# Mutating a nanobody against an Acetobacter MinC domain protein

The target is the septum formation inhibitor MinC C-terminal domain-containing protein from Acetobacter.

Target sequence: MASGAEVSAGGSIHIYGPLRGRAIAGIGGNADARIFTRALEAELVAIDGFYATAEEMDAEHTSKPAQVALSGETLTFLPLA

Starting nanobody, numbered sequentially along the chain: QVQLQESGGGLVQPGGSLRLSCAASGSVSTFYFTGWYRQPPGKQREWVATINSGGTIRYADSVKGRFAISRDNAKNTVYLQMNDLKPEDTAVYYCNALASGSNSWGQGTQVTVSS

Here is the predicted structure of the unmutated complex.
């Protein structure tokens, strides 16, 4: 997905490649939605009203396969197996 | 780019009420999420409430039952009705909107709850 692009969904989002733009999951109130990517290079990720910008994402997860989930009020970033 | 302007803050006694307004330069009915955050003195900004494009609302546990978020699409304005205010609610309140191509914050409005 190219820089500056945006994808949104009521459920989970699966990006089969780099996520370079913005991904907004769980539109409509689905806190269990997740975002999956082969390389986390996002400008912004959001789930159900909670979001993180590129500046808030740890370098540990940058440009790596990742899963984004909402835990309480905080986005968590998990490696993909 | 969406611009946001908060208003309605002020000084109020414990148990009192205030209604905050957030006027937007864009169509609020199309925003993915619009919400309120607050920053208490000497603390980090914390989430208060969110309303999504479909009208689904969420609240932080600390304000649930006391605060009500609402949206007026005709006026492009989001409100936060704050009832039963407590000293712990003292903070600068910020409006935030996540819209297509934009993540915007207002300048904030001060709410002070003091006996």
């Amino acid at each position: 997905m190219a820089s500056g692009a945006e994808v949104s969904a009521g459920g989970s989002i699966h990006i089969y490649g780099p996520l370079r733009g913005r991904a907004i999951a769980g539109i409509g109130g689905n806190a269990d939605a997740r975002i999956f990517t082969r390389a986390l290079e996002a400008e912004l990720v959001a789930i159900d009203g909670f979001y993180a910008t590129a500046e808030e994402m740890d370098a540990e997860h940058t440009s790596k396969p990742a899963q984004v989930a909402l835990s309480g009020e905080t986005l968590t970033f998990l490696p993909l197996a | 780019q969406v611009q946001l302007q908060e208003s309605g803050g002020g000084l109020v006694q414990p148990g009192g009420s205030l209604r905050l307004s957030c006027a937007a330069s864009g169509s609020v009915s199309t925003f993915y999420f619009t919400g309120w955050y607050r920053q208490p003195p000497g603390k980090q900004r914390e989430w208060v409430a969110t309303i999504n494009s479909g009208g689904t609302i969420r609240y932080a546990d600390s304000v649930k039952g006391r605060f009500a978020i609402s949206r007026d699409n005709a006026k492009n304005t989001v409100y936060l009705q704050m009832n039963d205010l407590k000293p712990e609610d003292t903070a600068v309140y910020y409006c935030n909107a996540l819209a297509s191509g934009s993540n915007s914050w207002g300048q904030g409005t001060q709410v002070t709850v003091s006996s």

All structures and binding effects here are computed predictions, and none has been confirmed by experiment.

## 1. T50I+S53K

In the binder's CDR2, T50 grazes target G49 and S53 grazes target I27. T50I+S53K leaves the nanobody about as good a binder in the prediction, so the starting design remains the current lead. I50 settles against target G49 and F50, but binder R58 loses its packing with target D48 and binder W105 its hydrogen bond to target Y51, perhaps cancelling the gain.

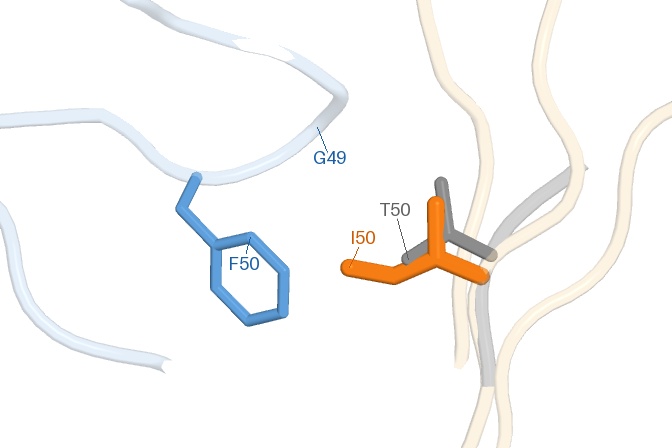
T50I beside target G49 and F50, with the old side chain gray, the new one orange and target residues blue. Throughout, dashed lines are the polar contacts of just the one model drawn; some don't hold up in repeat predictions, and the text doesn't count them.

## 2. L98I+G101Y

In CDR3, L98 rests on target L44, and the G101 backbone hydrogen-bonds to target E6. Carrying L98I+G101Y, the binder is expected to attach about as firmly as the current lead, which stays. I98 shifts to target Y51, while Y101 keeps the backbone bond and leans on target A5 and E6. Binder N96 loses its hold on Y51, so this looks like an even trade.

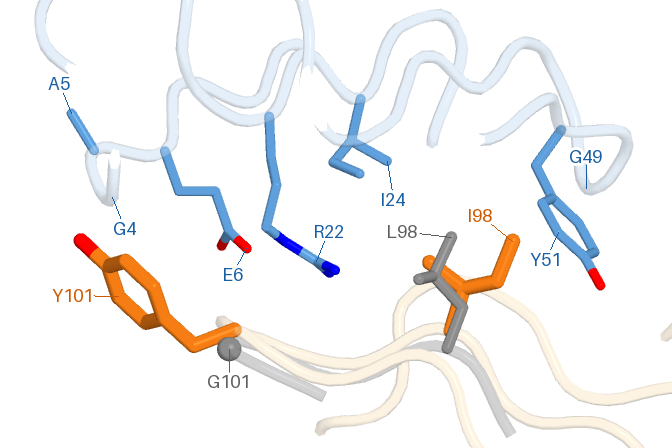
L98I+G101Y with target A5, E6, R22 and Y51.

## 3. N52L+T56S

In CDR2, N52 lies against target G28, and T56 brushes target G28 and G29. Next to the current lead, this variant is predicted to bind better, and it takes over. L52 keeps G28 and also reaches target D48 and G49, while binder F33 gains target Y51. Leucine plausibly covers these glycine-containing loops better, although neither mutation is tested alone.

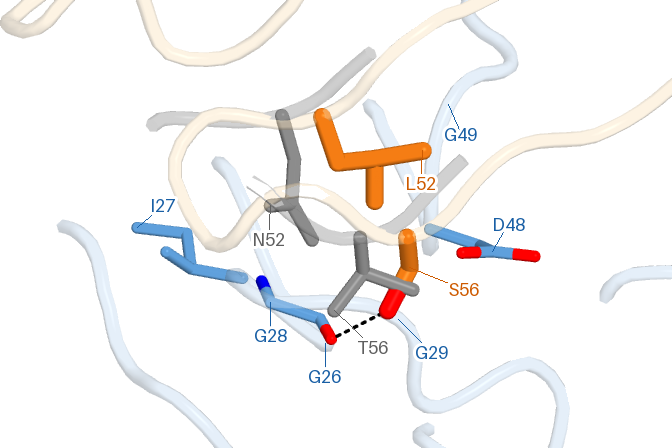
N52L+T56S with target G28, G29, D48 and G49.

## 4. S53R

Binder S53 now has only a glancing contact with target G28. S53R comes out as roughly affinity-preserving in the model and is not kept. The arginine merely skims target I27, suggesting that its charge finds no partner.

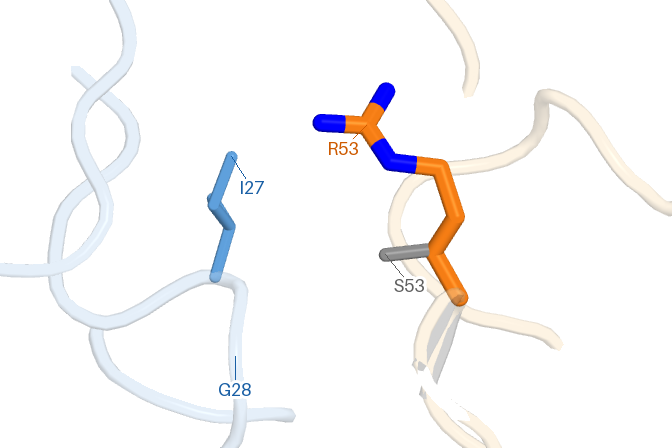
S53R near target I27 and G28.

## 5. L52I+L98I+S100P

Binder L52 covers target G28, D48 and G49, L98 meets target L44, and CDR3's S100 hydrogen-bonds to target E6. The combination is strongly unfavorable for predicted binding and is dropped. I52 loses G49, I98 moves to target Y51, binder F33 loses Y51, and proline cannot make serine's hydrogen bond. L98I was tolerated in variant 2, which casts suspicion on the other mutations or on their combined effect.

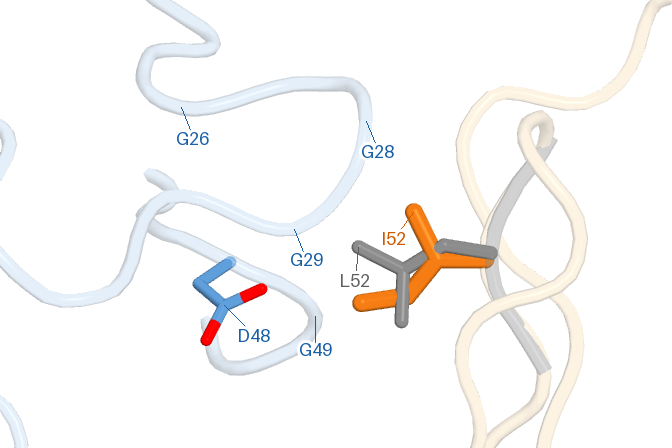
L52I among target G28, D48 and G49.

## 6. L98W+S102Y

Binder L98 sits against target L44, while S102, also in CDR3, has no consistent partner. L98W+S102Y leaves a much weaker predicted binder, and the current lead stands. The model cannot place this variant reliably. Tryptophan may be too large for the space by L44, but the tyrosine could also contribute.

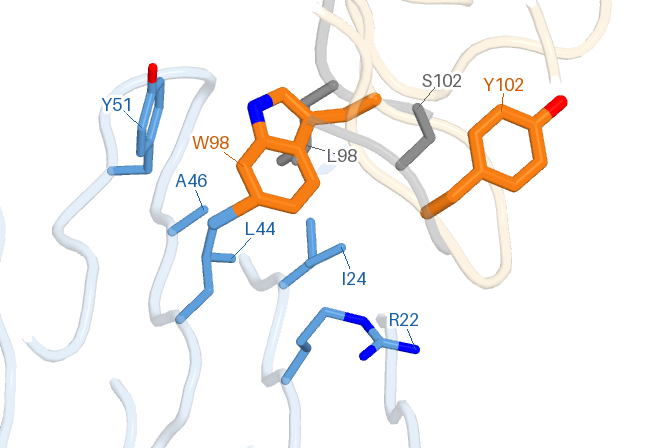
L98W+S102Y with target R22, I24, L44 and Y51.

## 7. L52F

Binder L52 spans the target loops holding G28, D48 and G49. With L52F, the binder is expected to attach far less firmly, so leucine stays. No dependable binding geometry emerges. Since this is a single mutation, hydrophobicity alone seems insufficient here: a rigid aromatic ring probably does not fit where leucine does.

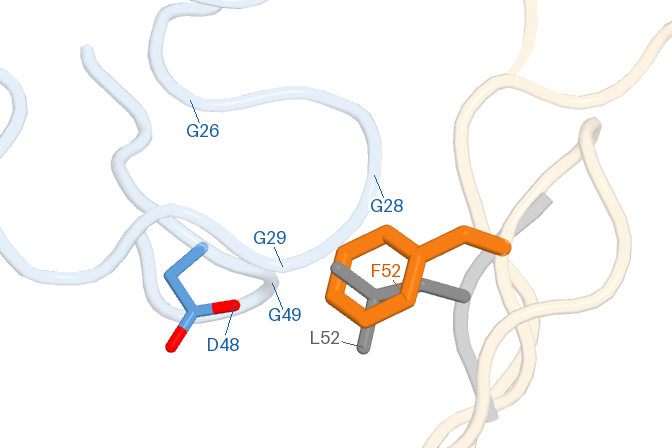
L52F with target G28, G29, D48 and G49.

## 8. Y32R

In CDR1, Y32 hydrogen-bonds to target E6 and nestles against target E6, S8, I24 and I27. Compared with the current lead, Y32R is modelled to bind far worse and is discarded. Its position on the target is uncertain. Arginine could in principle pair with E6, but it likely cannot replace a ring lying across the isoleucines.

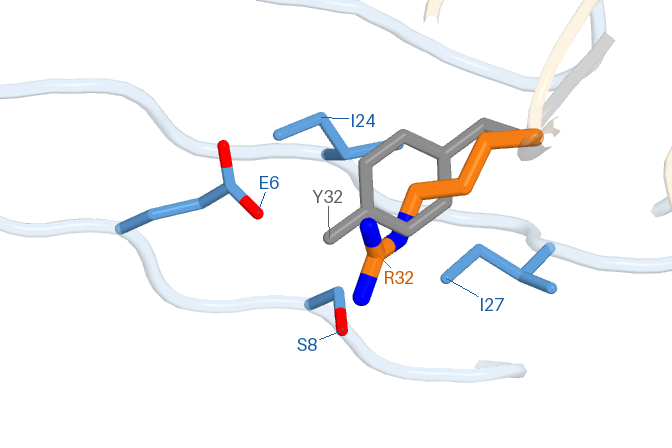
Y32R laid onto the earlier design's pose, with target E6, S8, I24 and I27.

## 9. S56Q

Binder S56 only just reaches target G28. S56Q is computed to be affinity-enhancing and joins the current lead. Q56 presses against G28 and hydrogen-bonds to its backbone, although binder L52 gives up its own packing there. The longer side chain probably helps by reaching a loop whose glycines leave the backbone accessible.

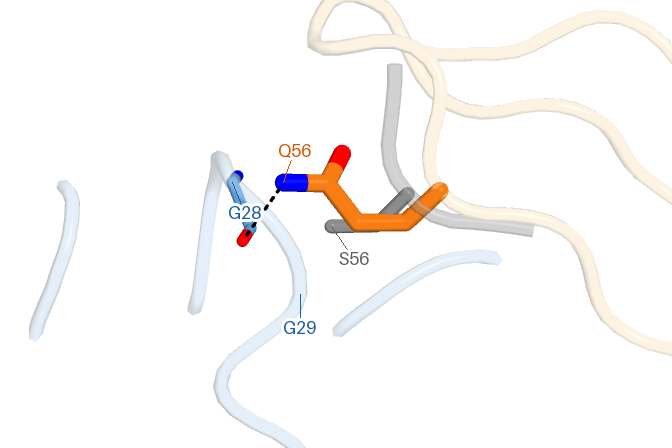
S56Q beside target G28 and G29.

## 10. F33K+S100N

CDR1's F33 lies along target D48, G49, F50 and Y51, and binder S100 hydrogen-bonds to target E6. The pair is highly unfavorable for modelled binding and is rejected. There is no trustworthy complex to inspect. Losing the F33 ring is a plausible cause, even with acidic D48 nearby for lysine, but S100N cannot be cleared.

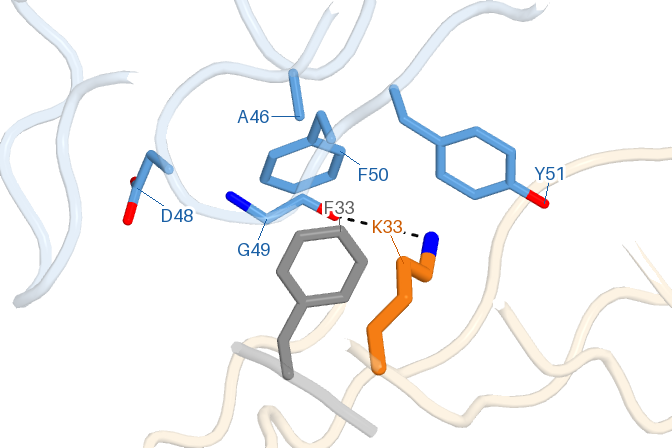
F33K with target D48, G49, F50 and Y51.

## 11. Y32K+F33K+S53M

Binder Y32 covers the target patch around E6 and I24, F33 covers target D48 through Y51, and S53 grazes target I27. These mutations leave the nanobody a far weaker binder in the prediction, and none is kept. The model settles on no clear placement. Swapping both rings for lysines likely removes nonpolar packing and adds charges that are costly to bury.

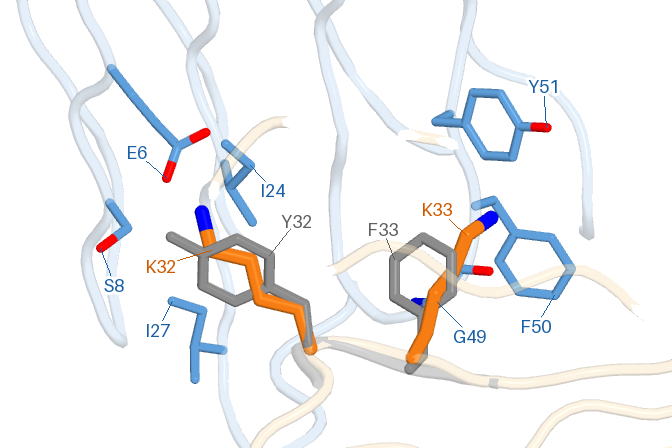
Y32K+F33K laid onto the earlier design's pose, with target E6, I24, I27, F50 and Y51.

## 12. Y32R+L98R

Binder Y32 contacts target E6, S8, I24 and I27, and L98 contacts target L44. Carrying both arginines, the binder is predicted to hold on far less firmly, so the current lead is unchanged. The new contacts cannot be read reliably. Y32R alone was already very damaging, so this says little about L98R.

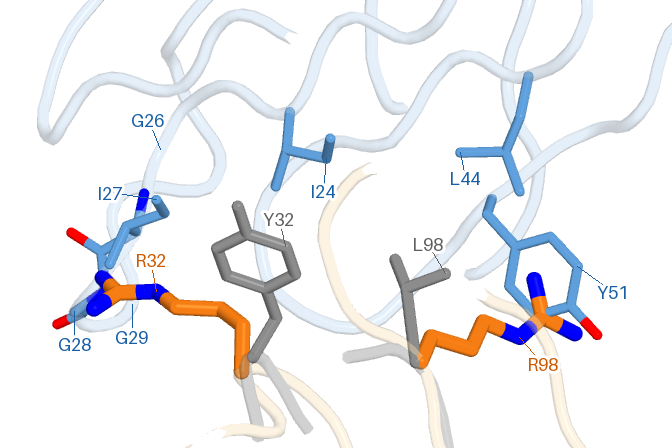
Y32R+L98R laid onto the earlier design's pose, with target I24, I27, L44 and Y51.

## 13. T34V+Q56I+S100P

CDR1's T34 makes no lasting target contact, Q56 bonds to the backbone of target G28, and S100 bonds to target E6. This variant is predicted to bind about as well as the current lead and does not replace it. V34 stays out of contact, and I56 and P100 lose those hydrogen bonds. Binder R58 regains packing with target D48, and binder W105 replaces N96 in bonding to target Y51. The lost bonds appear dispensable, or at least possible to offset.

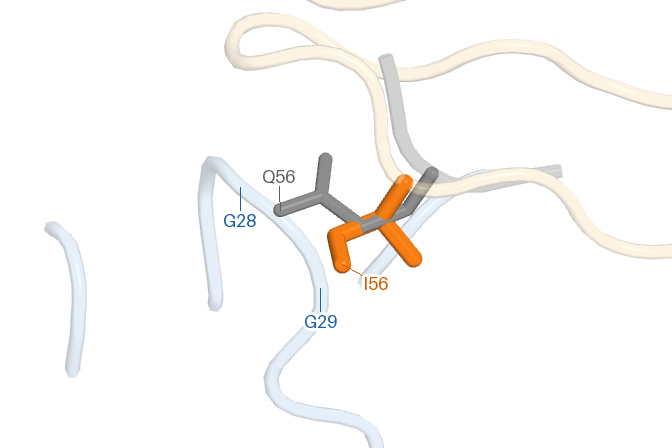
Q56I near target G28 and G29.

## 14. L52N+S53A

Binder L52 rests on target D48 and G49, while S53 skims target I27. L52N+S53A is modelled as affinity-lowering and is set aside. N52 hydrogen-bonds to the I27 backbone but gives up leucine's packing, and binder F33 loses target Y51. Together with variant 3, this suggests that leucine's fit is worth more than a polar bond, though both comparisons include a second mutation.

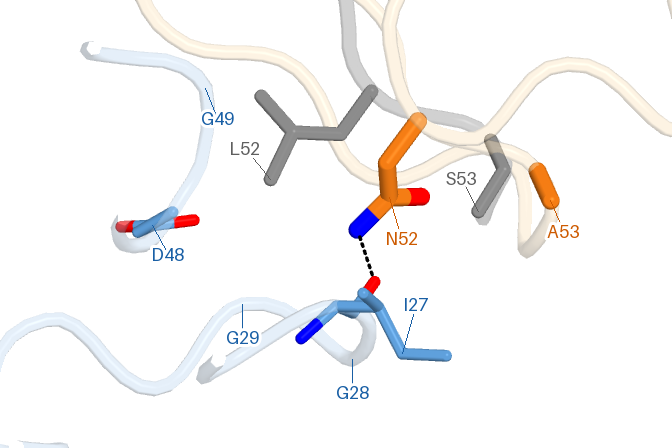
L52N+S53A with target I27, G28, D48 and G49.

## 15. A99Q+G101N

In CDR3, A99 lightly touches target E6, and G101 bonds to it through the backbone. A99Q+G101N is unfavorable for predicted binding and is not carried forward. The new residues make the same contacts as the old ones, so the contacts do not explain the loss.

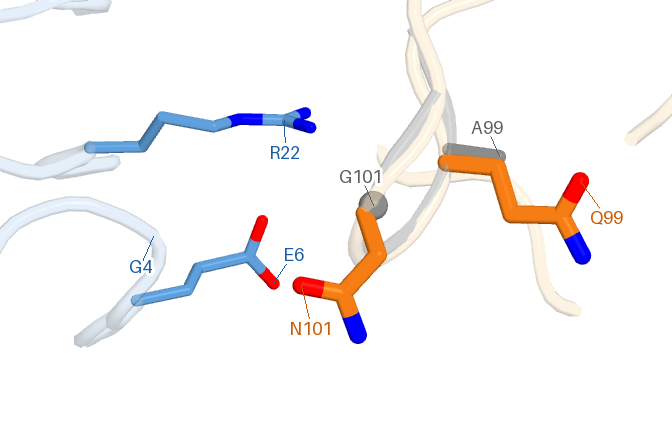
A99Q+G101N with target G4, E6 and R22.

## 16. Q56V+S100P+N103E

Binder Q56 bonds to target G28 and S100 to target E6, while CDR3's N103 lies against target L44 and Y51 and hydrogen-bonds to the latter. The trio leaves a stronger predicted binder, which becomes the current lead.

V56 and P100 lose their hydrogen bonds, and E103 keeps asparagine's contacts. Binder L52 regains target G28, R58 fits against target D48, and W105 bonds to target Y51. Glutamate may be a better acceptor for the Y51 hydroxyl. The similar mutations at 56 and 100 in variant 13 brought no gain, which points toward N103E without isolating it.

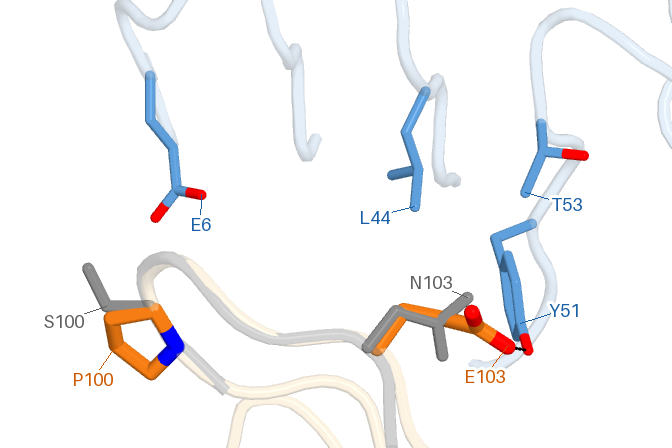
S100P+N103E with target E6, L44, Y51 and T53.

## 17. F33Y+L52Q+L98E

Binder F33 lines target D48 through Y51, L52 covers target G28, D48 and G49, and L98 meets target I24 and L44. With these mutations, the binder is expected to attach much less firmly, and the current lead stays. No convincing complex forms in the model. Each mutation adds polarity to a nonpolar contact, and a charge beside I24 and L44 seems especially costly, but the effects cannot be separated.

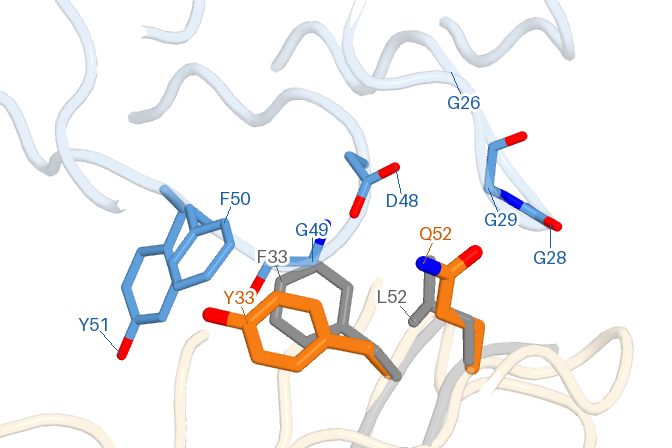
F33Y+L52Q laid onto the earlier design's pose, with target G28, D48, G49, F50 and Y51.

## The final design and what the target wants

The best design is variant 16, which differs from the start by N52L+T56V+S100P+N103E and is predicted to bind far better, with a confidently modelled interface.

Final sequence: QVQLQESGGGLVQPGGSLRLSCAASGSVSTFYFTGWYRQPPGKQREWVATILSGGVIRYADSVKGRFAISRDNAKNTVYLQMNDLKPEDTAVYYCNALAPGSESWGQGTQVTVSS

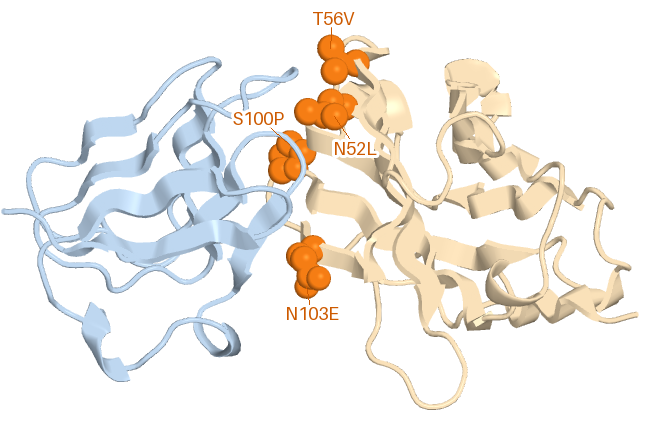
The final complex, with the target pale blue, the binder pale orange and side chains that differ from the start as orange spheres.

The predictions favor keeping the binder's CDR1 aromatics: Y32 over target E6, S8, I24 and I27, and F33 along target D48 through Y51. They also favor medium-sized aliphatic side chains, with leucine at binder position 52 between the target's G28 and D48 loops, and leucine at 98 against target I24 and L44.

Around that core, the favored design offers target Y51 hydrogen-bonding partners in binder N96, E103 and W105. Binder R58 forms a salt bridge with target D48, framework W47 rests on target F50 and E73, and the G101 backbone bonds to target E6. Of these, W47, R58, N96 and W105 are never mutated, so their roles rest on the modelled structure alone.

Binder positions 53, 56 and 100 allow more freedom: 53 tolerates long basic residues, improved designs carry glutamine or valine at 56, and 100 can take proline. The predictions argue most directly against arginine at 32 and phenylalanine at 52. With less certainty, because those mutations come in combinations, they also disfavor charge at 33 or 98, a bulky ring at 98, and polar or beta-branched residues at 52.